# Editing a minibinder against an actinomycete thymidylate kinase

## The starting design

The starting design is a 66-residue minibinder that lies across a thymidylate kinase from Actinomycetes, an enzyme that phosphorylates thymidine monophosphate.

Target sequence: MFLTFEGIDGSGKTTLSSAVAQRLRERGNHVVLFHKKSVPPGVDPYVERHLKTLGRLLWDDADRQPIHLLGNDHWVRIMAAYFAATTETVIRPALSDGAIVVTDNWYYKFIARMTINTAHPRHDFDDVFGALDRPSRTFFLDVDPEAAAVRKGHFTQGEVGKHQRDGADTADGFVHYQTKVAAFYRDLASEQGWDVISPGLRTPAELAEVVVDSLDRVR

Starting binder sequence: GDEDFDEKLDELLDYVIKDGGKIHIEYDPDGNAWVKTDNNTYVLPQDQFTEFLEILDDEDDRNFPF

Structure prediction before any mutation:
């Protein structure tokens, strides 16, 4: 099983994915919680160096570099290559070993940001990412952007759309940008039949039990 | 306690964010995350590990090209 948790920034998806992973381990499963900064132990040293190189290009210094000189088509393909390499060297081997793979976001967050920040139609990215493995189950945490803003209290330029005007780290900027991201996710959830979660006042532990119980009904 | 976590967190964030290091993550039977760097191993309870991941995700949002 390959599970992902999607939602706007501040939706609680990291807390829920961790709680689900822990609950699945308590039931006797081998669970790999994938994170883009992590490489599984025992990966070939060449693969580790390759993923580190892609990670440096994508996550570590991009904000300080004149990235626009390489163009959006370049960055879209580098991102897709990262997810393709990760799928082949991390996701598929873990699944073949009988692990449940859990991730906080898959590539969908980045398609949302590319679509919103570059004004390209979403289908321009479907050809590049559409050949990648889809999760077995995708859980969308559908929360109000204003509620998410209250939960976070602090905002990065990426969370307010850093490619928009003077990237203000404010609650209003956050709500405006994350409303667009929520609309993107709602469209995908409807189109692809994702599981929609409205957290309400439920604790992460209560939500994790709901998620884990739903996996038994589909096995 | 908390002082130990703050120190572990600062070291891990320096390794991942400043040095561009990759981590390896394993779990023990109690659900603690064993976060391994080239030189050290950090054992984090699930709540501390979740906080570490949230900080990394915030930093990645700052640095991502789009």
């Amino acid at each position: 099983m390959f599970l992902t948790f999607e939602g706007i920034d501040g939706s609680g998806k990291t807390t829920l994915s961790s709680a689900v992973a822990q609950r699945l381990r308590e039931r006797g499963n081998h669970v790999v919680l994938f994170h883009k900064k992590s490489v599984p132990p025992g990966v070939d040293p060449y693969v580790e160096r390759h993923l580190k190189t892609l990670g440096r290009l994508l996550w570590d210094d991009a904000d300080r570099q004149p990235i626009h000189l390489l163009g959006n088509d370049h960055w879209v393909r580098i991102m897709a290559a990262y997810f393709a390499a990760t799928t082949e060297t991390v996701i598929r081997p873990a699944l073949s070993d009988g692990a449940i793979v859990v991730t906080d976001n898959w590539y969908y967050k980045f398609i949302a940001r590319m679509t919103i920040n570059t004004a390209h139609p979403r289908h321009d990215f479907d050809d590049v990412f559409g050949a990648l493995d889809r999760p077995s189950r995708t859980f969308f945490l559908d929360v109000d952007p204003e509620a998410a803003a209250v939960r976070k209290g602090h905002f990065t330029q990426g969370e307010v759309g850093k490619h928009q005007r003077d990237g203000a780290d404010t609650a209003d900027g956050f709500v405006h940008y994350q409303t667009k991201v929520a609309a993107f996710y709602r469209d995908l959830a409807s189109e692809q039949g994702w599981d929609v979660i409205s957290p309400g006042l439920r604790t992460p532990a209560e939500l994790a039990e709901v998620v884990v119980d739903s996996l038994d009904r589909v096995r | 306690g908390d002082e130990d976590f703050d120190e572990k967190l600062d070291e891990l964030l320096d390794y991942v964010i400043k040095d561009g290091g990759k981590i390896h993550i394993e779990y023990d039977p109690d659900g603690n995350a064993w976060v391994k760097t080239d030189n050290n191993t950090y054992v984090l309870p699930q709540d501390q590990f979740t906080e570490f991941l949230e900080i990394l995700d915030d930093e990645d949002d700052r640095n991502f090209p789009f």

Binder residues 22 to 25 run along the target loop spanning Lys36 to Val39, with Ile23 making backbone hydrogen bonds. The binder's second helix passes target Thr14, Thr15 and His35, and its Asp57, Asp58, Asp60 and Asp61 pair with target lysines and an arginine. The binder's tail, Phe64, Pro65 and Phe66, rests among residues that include target Trp59, Trp75 and Phe110.

Every structure here is a model, and every statement about binding comes from a computed assessment of the interface, not from a measurement.

## G31P

With G31P, predicted binding is weaker than for the starting design, which stays the running best. Binder Gly31, in the second strand, only grazes target Gln22, yet the proline version cannot be placed reliably. The contacts do not explain this, though proline may distort the strand.

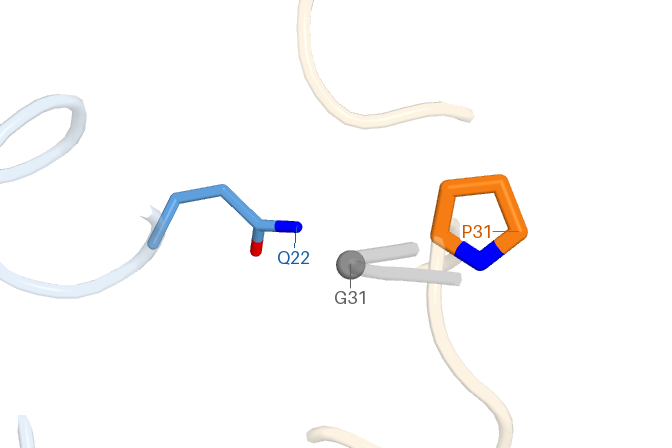
G31P beside target Gln22, with the old side chain gray, the new one orange and target residues blue, as in all close-ups. Each close-up shows one of several predicted models, with close polar atoms joined by dashes; the text goes by what most predictions agree on, which may be fewer bonds.

## D60K

D60K sends computed binding sharply down and is dropped. Binder Asp60, in the second helix, forms salt bridges with target Lys36 and Lys37 and lies against target Trp59. The lysine version has no dependable pose, probably because it brings a positive charge up to two others.

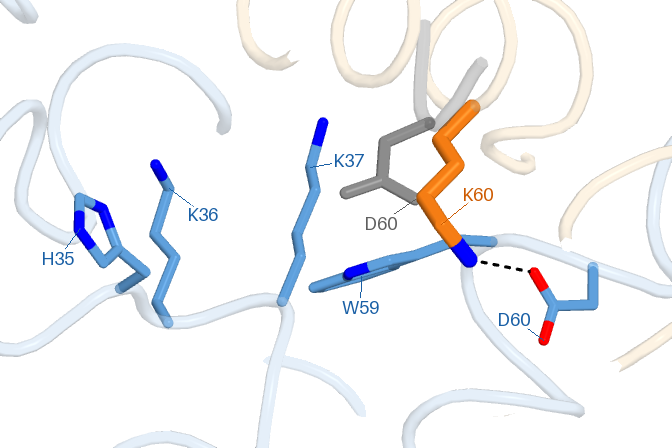
D60K with target His35, Lys36, Lys37, Trp59 and Asp60.

## K22F + Q46E + L56M + D57Y

K22F + Q46E + L56M + D57Y leaves predicted binding essentially unchanged and is not kept. Binder Phe22 gives up a hydrogen bond to the target Lys36 backbone but reaches target Leu51 and Gly55. Binder Tyr57 trades a salt bridge with target Lys36 for packing on target Thr14, His35 and Asp104. Binder Glu46 loses the hydrogen bond to target Ser18, and binder Met56 loosens from target His35 and Lys37. Gains and losses may cancel.

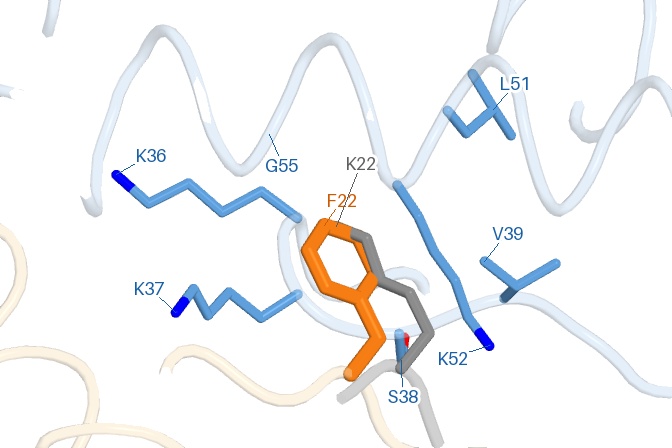
K22F with target Lys36 to Val39, Leu51, Lys52 and Gly55.

## I25L + F49A + L56Y + D58T

Predicted binding is reduced by I25L + F49A + L56Y + D58T, so the start remains the running best. No reliable pose emerges. Binder Thr58 cannot keep the salt bridge to target Lys152, and binder Tyr56 may crowd target His35 and Lys37. Binder positions 25 and 49, beside target Ser38 and Leu33, also change, so no single edit can be blamed.

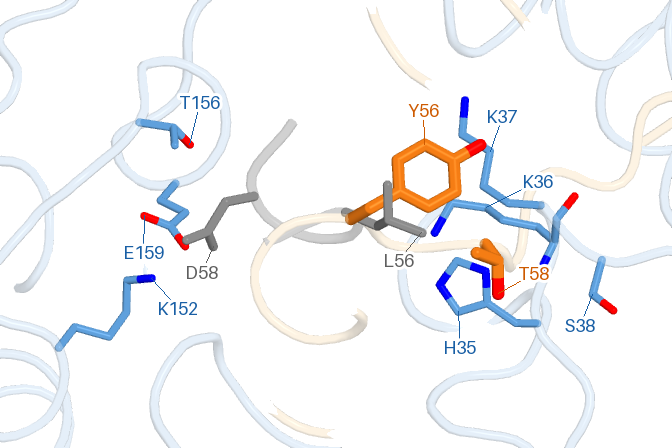
L56Y and D58T laid onto the earlier pose, with target His35 to Ser38, Lys152, Thr156 and Glu159.

## V16T

V16T improves predicted binding and gives a new running best. In the first helix, binder Val16 packs against target Lys37, whereas Thr16 hydrogen-bonds to it through the binder backbone. Binder Phe49 also settles against target Leu33. A polar residue of similar size may suit a lysine neighbor, but the same backbone bond appears with valine in an earlier design, so the cause is uncertain.

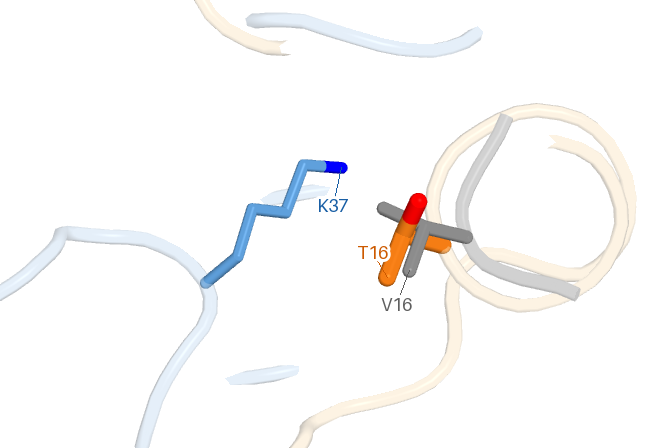
V16T beside target Lys37.

## P65F

Computed binding goes down steeply with P65F, and the edit is discarded. In the running best, binder Pro65 lies against target Ala62 and Ile67; with phenylalanine, no convincing complex is found. The compact, rigid proline may be what positions the two phenylalanines flanking it.

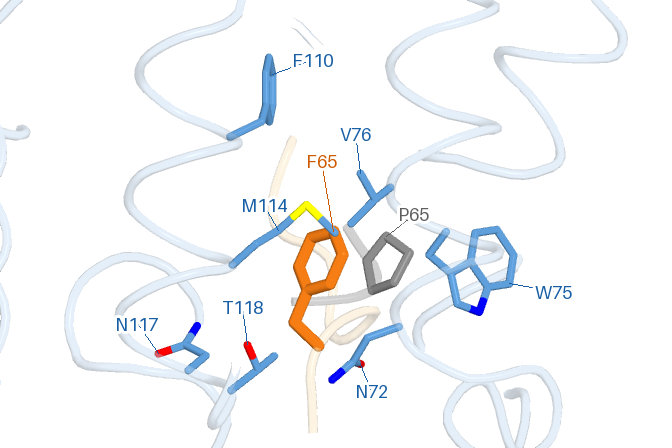
P65F laid onto the earlier pose, with target Asn72, Trp75, Val76, Phe110 and Met114.

## D30N

After D30N, predicted binding is about the same, and the running best stands. Binder Asp30 sits in a loop with no lasting target contact, and Asn30 merely brushes target Gln22. The charge here seems to matter little.

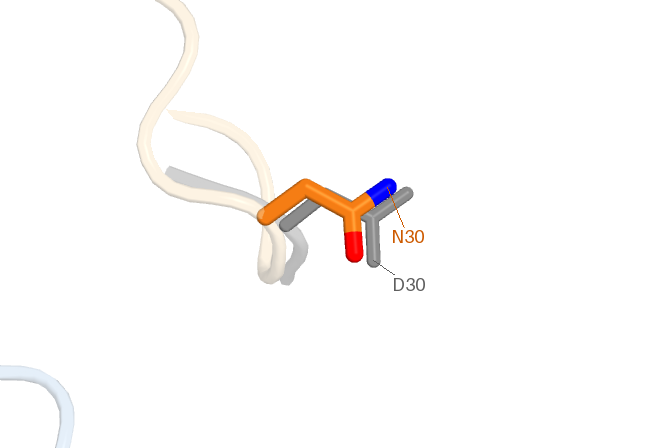
D30N, with no target residue near enough to be drawn.

## T50V

Predicted binding is stronger with T50V, which joins V16T in the running best. Binder Thr50, in the second helix, packs on target Thr14 and Thr15 and hydrogen-bonds to target Ser18. Val50 keeps the packing without the bond. Since valine replaces a hydroxyl with a methyl, nonpolar contact with the two threonines appears to be worth more than that bond.

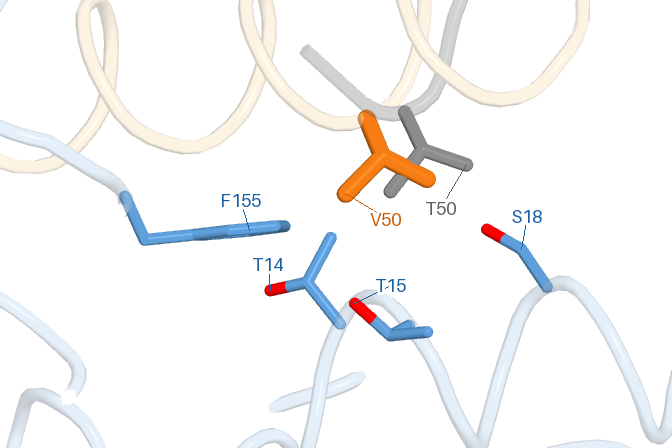
T50V with target Thr14, Thr15, Ser18 and Phe155.

## Y27W + Q46F + D58E + D60A

Computed binding goes up with Y27W + Q46F + D58E + D60A, and all four edits are carried forward. Binder Phe46 replaces a hydrogen bond to the target Ser18 backbone with broader packing across target Ser18, Ala19 and Gln22. Binder Trp27 keeps the contact with target Arg25, and binder Glu58 keeps the salt bridge to target Lys152.

Binder Ala60 still touches target Trp59. It loses both lysine salt bridges but also escapes the like charge of target Asp60, while binder Asp61 switches from target Arg113 to Lys36. Credit cannot be divided among the edits, but an acid at binder position 60 is evidently dispensable in this setting.

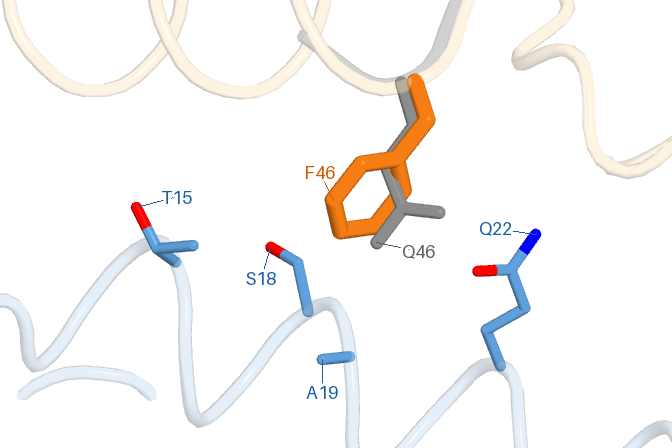
Q46F with target Thr15, Ser18, Ala19 and Gln22.

## D19E

D19E makes no appreciable difference to predicted binding and is not adopted. Binder Asp19, in the first helix, hydrogen-bonds through its backbone to target Arg56, while Glu19 only skims target Lys52 and Arg56. That bond probably contributes little.

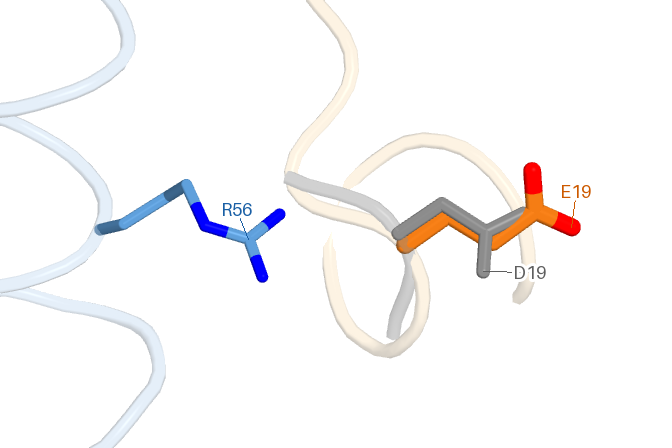
D19E beside target Arg56.

## H24T + F46Y

H24T + F46Y weakens predicted binding, and neither edit is kept. Binder Thr24 packs on target Val39 and Pro41 but lacks the histidine's hydrogen bond to the Val39 backbone. Binder Tyr46 gains hydrogen bonds to the backbone of target Ser18 and Ala19, while binder Val50 loses contact with target Thr14. Either the missing bond or a shift in the binder's helix could be responsible.

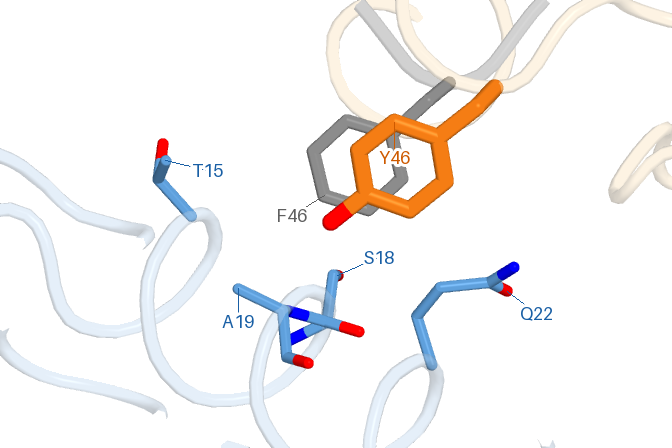
F46Y with target Thr15, Ser18, Ala19 and Gln22.

## N63Q

With N63Q, computed binding goes down, so the asparagine stays. Binder Asn63, at the end of the second helix, packs on target Trp59 and hydrogen-bonds to its backbone. The longer Gln63 lies against target Asp63 instead, and binder Phe64 loses its packing on target Trp59 and Arg113. Asparagine seems to have the reach needed to hold the tail in place.

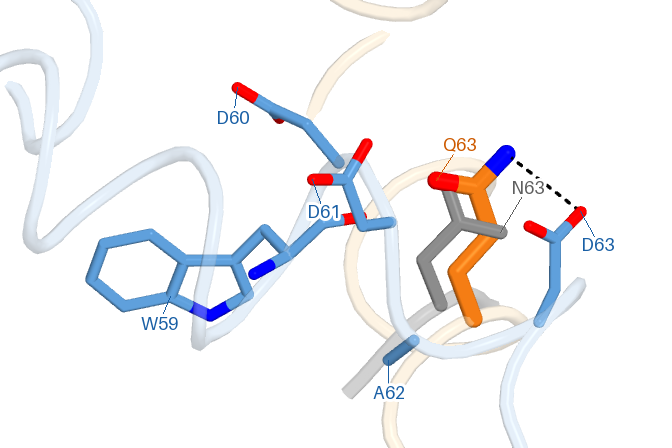
N63Q with target Trp59 to Asp63.

## L53S + D57E + E58N + N63D

Predicted binding is much weaker for L53S + D57E + E58N + N63D, which is set aside. The design has no trustworthy pose. Binder Ser53 removes the leucine that covers target Thr14 and His35, and binder Asn58 removes the charge paired with target Lys152. Binder Glu57 lengthens an acid already near target Asp104, and binder Asp63 puts another beside target Asp60. Any of these may contribute.

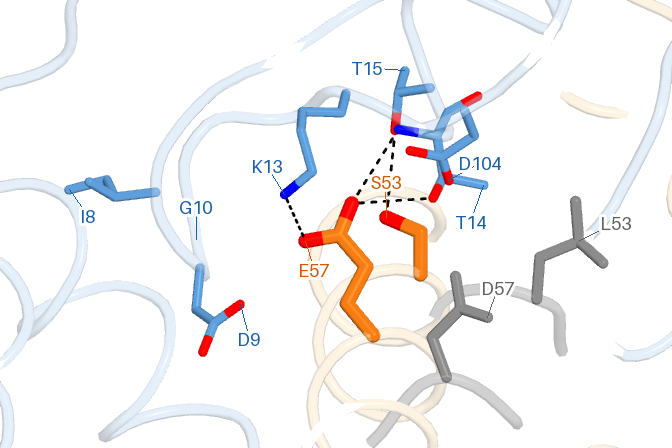
D57E and L53S with target Asp9, Lys13, Thr14, Thr15 and Asp104.

## K22L + L56I

Predicted binding is improved by K22L + L56I, and this design becomes the running best. Binder Leu22 loses the hydrogen bond to the target Lys36 backbone but still packs on target Lys37, Val39, Leu51 and Lys52. Binder Ile56 keeps the contacts with target His35 and Lys37, and binder Asp61 returns from target Lys36 to Arg113. Removing a positive charge between two target lysines is a plausible benefit, although neither edit is tested alone and Phe22 brings no net gain in its earlier combination.

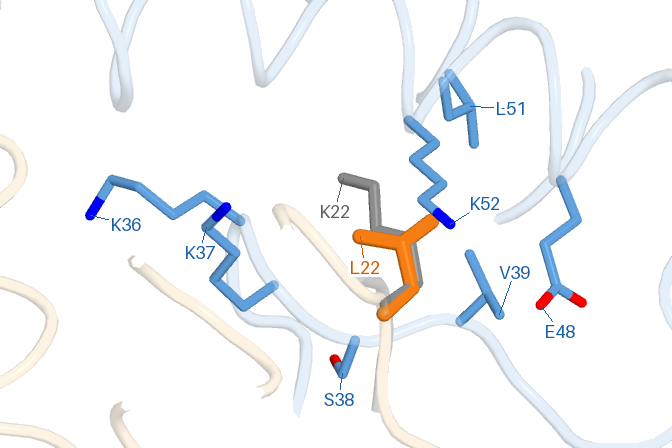
K22L with target Lys36 to Val39, Glu48, Leu51 and Lys52.

## F46H + N63Y + P65Y + F66L

F46H + N63Y + P65Y + F66L reduces predicted binding and is not retained. Binder Phe66 sits among target Asn72, Trp75, Val76, Met114 and Thr118, whereas Leu66 makes no persistent contact. Binder Tyr63 and Tyr65 only graze the target, leaving target Trp59 and Trp75 respectively. Binder His46 gains a hydrogen bond to target Gln22, but the disengaged tail probably outweighs it.

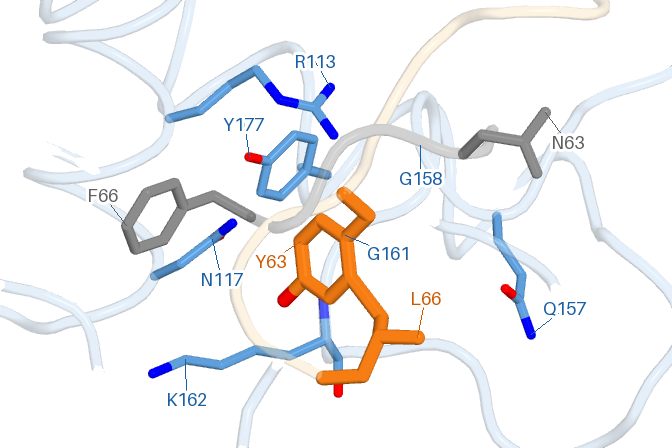
F66L and N63Y, with the old binder laid onto the new pose, near target Arg113, Asn117, Gly158 and Lys162.

## V50S

V50S gives weaker predicted binding, so valine is kept. Binder Ser50 scarcely reaches target Thr14 and Thr15, which Val50 packs against. The computed order at this position, valine ahead of both threonine and serine, suggests that the site favors nonpolar bulk over a hydroxyl.

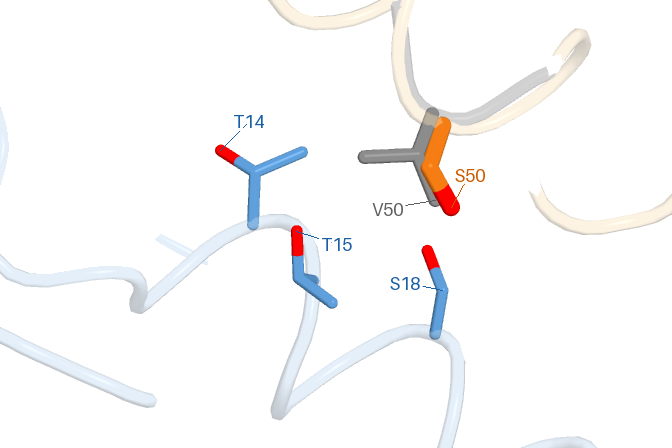
V50S with target Thr14, Thr15 and Ser18.

## L22I + E26Q + E58Y + R62E

Computed binding goes far down with L22I + E26Q + E58Y + R62E, and the running best is unchanged. The binder adopts a different pose, in which its Ile22 has no steady contact and its Gln26 remains peripheral. Binder Tyr58 leaves target Lys152 for Thr14, and binder Glu62 pairs with target Lys36 where Arg62 pairs with target Asp63. Losing both original charge pairs may drive the move, but the edits cannot be separated.

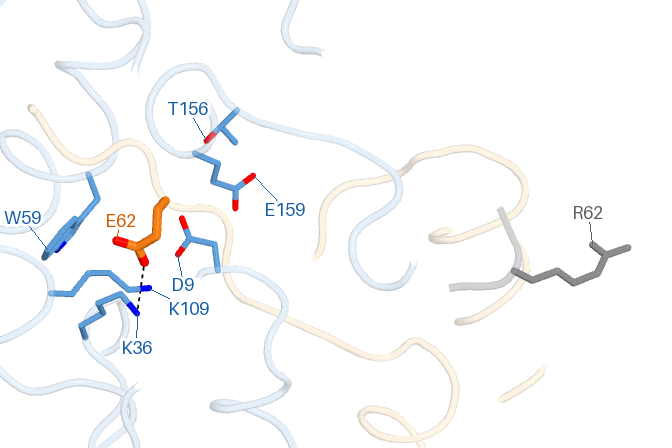
R62E, with the old binder laid onto the new pose, near target Asp9, Lys36, Thr156 and Glu159.

## G21S + I23M + L53W + D57S

For G21S + I23M + L53W + D57S, predicted binding is reduced, and the edits are left out. Binder Ser21 and Trp53 add hydrogen bonds to target Lys52 and His35 respectively. Binder Met23 keeps its backbone bonds but no longer packs on target Ser38, and binder Ser57 loses the salt bridge to target Lys36. Binder Val50 also slips off target Thr14, perhaps displaced by the bulky tryptophan.

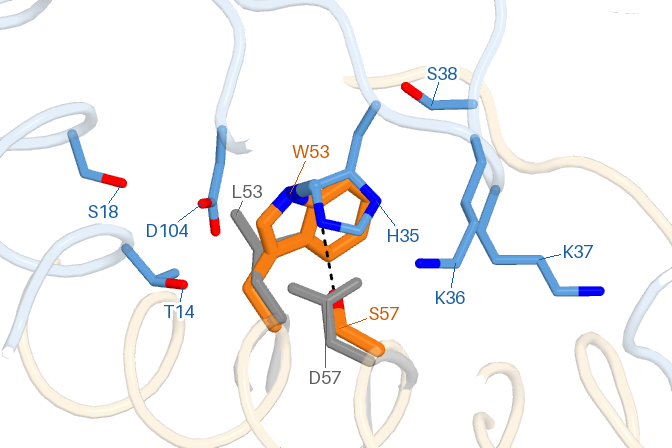
L53W and D57S with target Thr14, Ser18, His35 to Ser38 and Asp104.

## The final design

The overall best is the K22L + L56I design, which carries V16T + K22L + Y27W + Q46F + T50V + L56I + D58E + D60A relative to the start. Its predicted binding is much stronger than the starting design's, and its interface is modelled with confidence.

Final binder sequence: GDEDFDEKLDELLDYTIKDGGLIHIEWDPDGNAWVKTDNNTYVLPFDQFVEFLEIIDEEADRNFPF

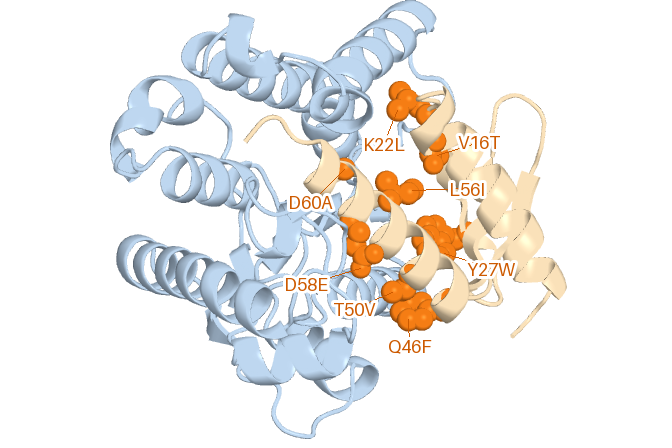
The whole final complex, with the target pale blue, the binder pale orange and the side chains that differ from the start as orange spheres.

## What this target wants from a binder

The predictions favor a nonpolar helix face over target Thr14 to Ala19 and His35, supplied by binder Phe46, Val50, Leu53 and Ile56. Only Val50 is supported by single edits. Along the target loop from Lys36 to Val39, they favor threonine at binder position 16 and, on evidence from combined edits, Leu22, the backbone bonds of Ile23 and the hydrogen bond of His24.

Binder acids at 57, 58 and 61 meet target Lys36, Lys152, Lys109 and Arg113, and binder Arg62 meets target Asp63, though none is tested alone. Binder position 60 accepts aspartate or alanine. At the tail, the predictions favor binder Asn63 against target Trp59 and a compact Pro65 between Phe64 and Phe66, whose rings fill the hydrophobic site around target Trp59, Trp75, Phe110 and Met114.

They disfavor lysine at binder position 60, proline at 31, serine at 50, glutamine at 63 and an aromatic ring at 65. Conservative edits at the peripheral binder positions 19 and 30 change little, and extra hydrogen bonds bring no predicted gain in the designs that also lose packing.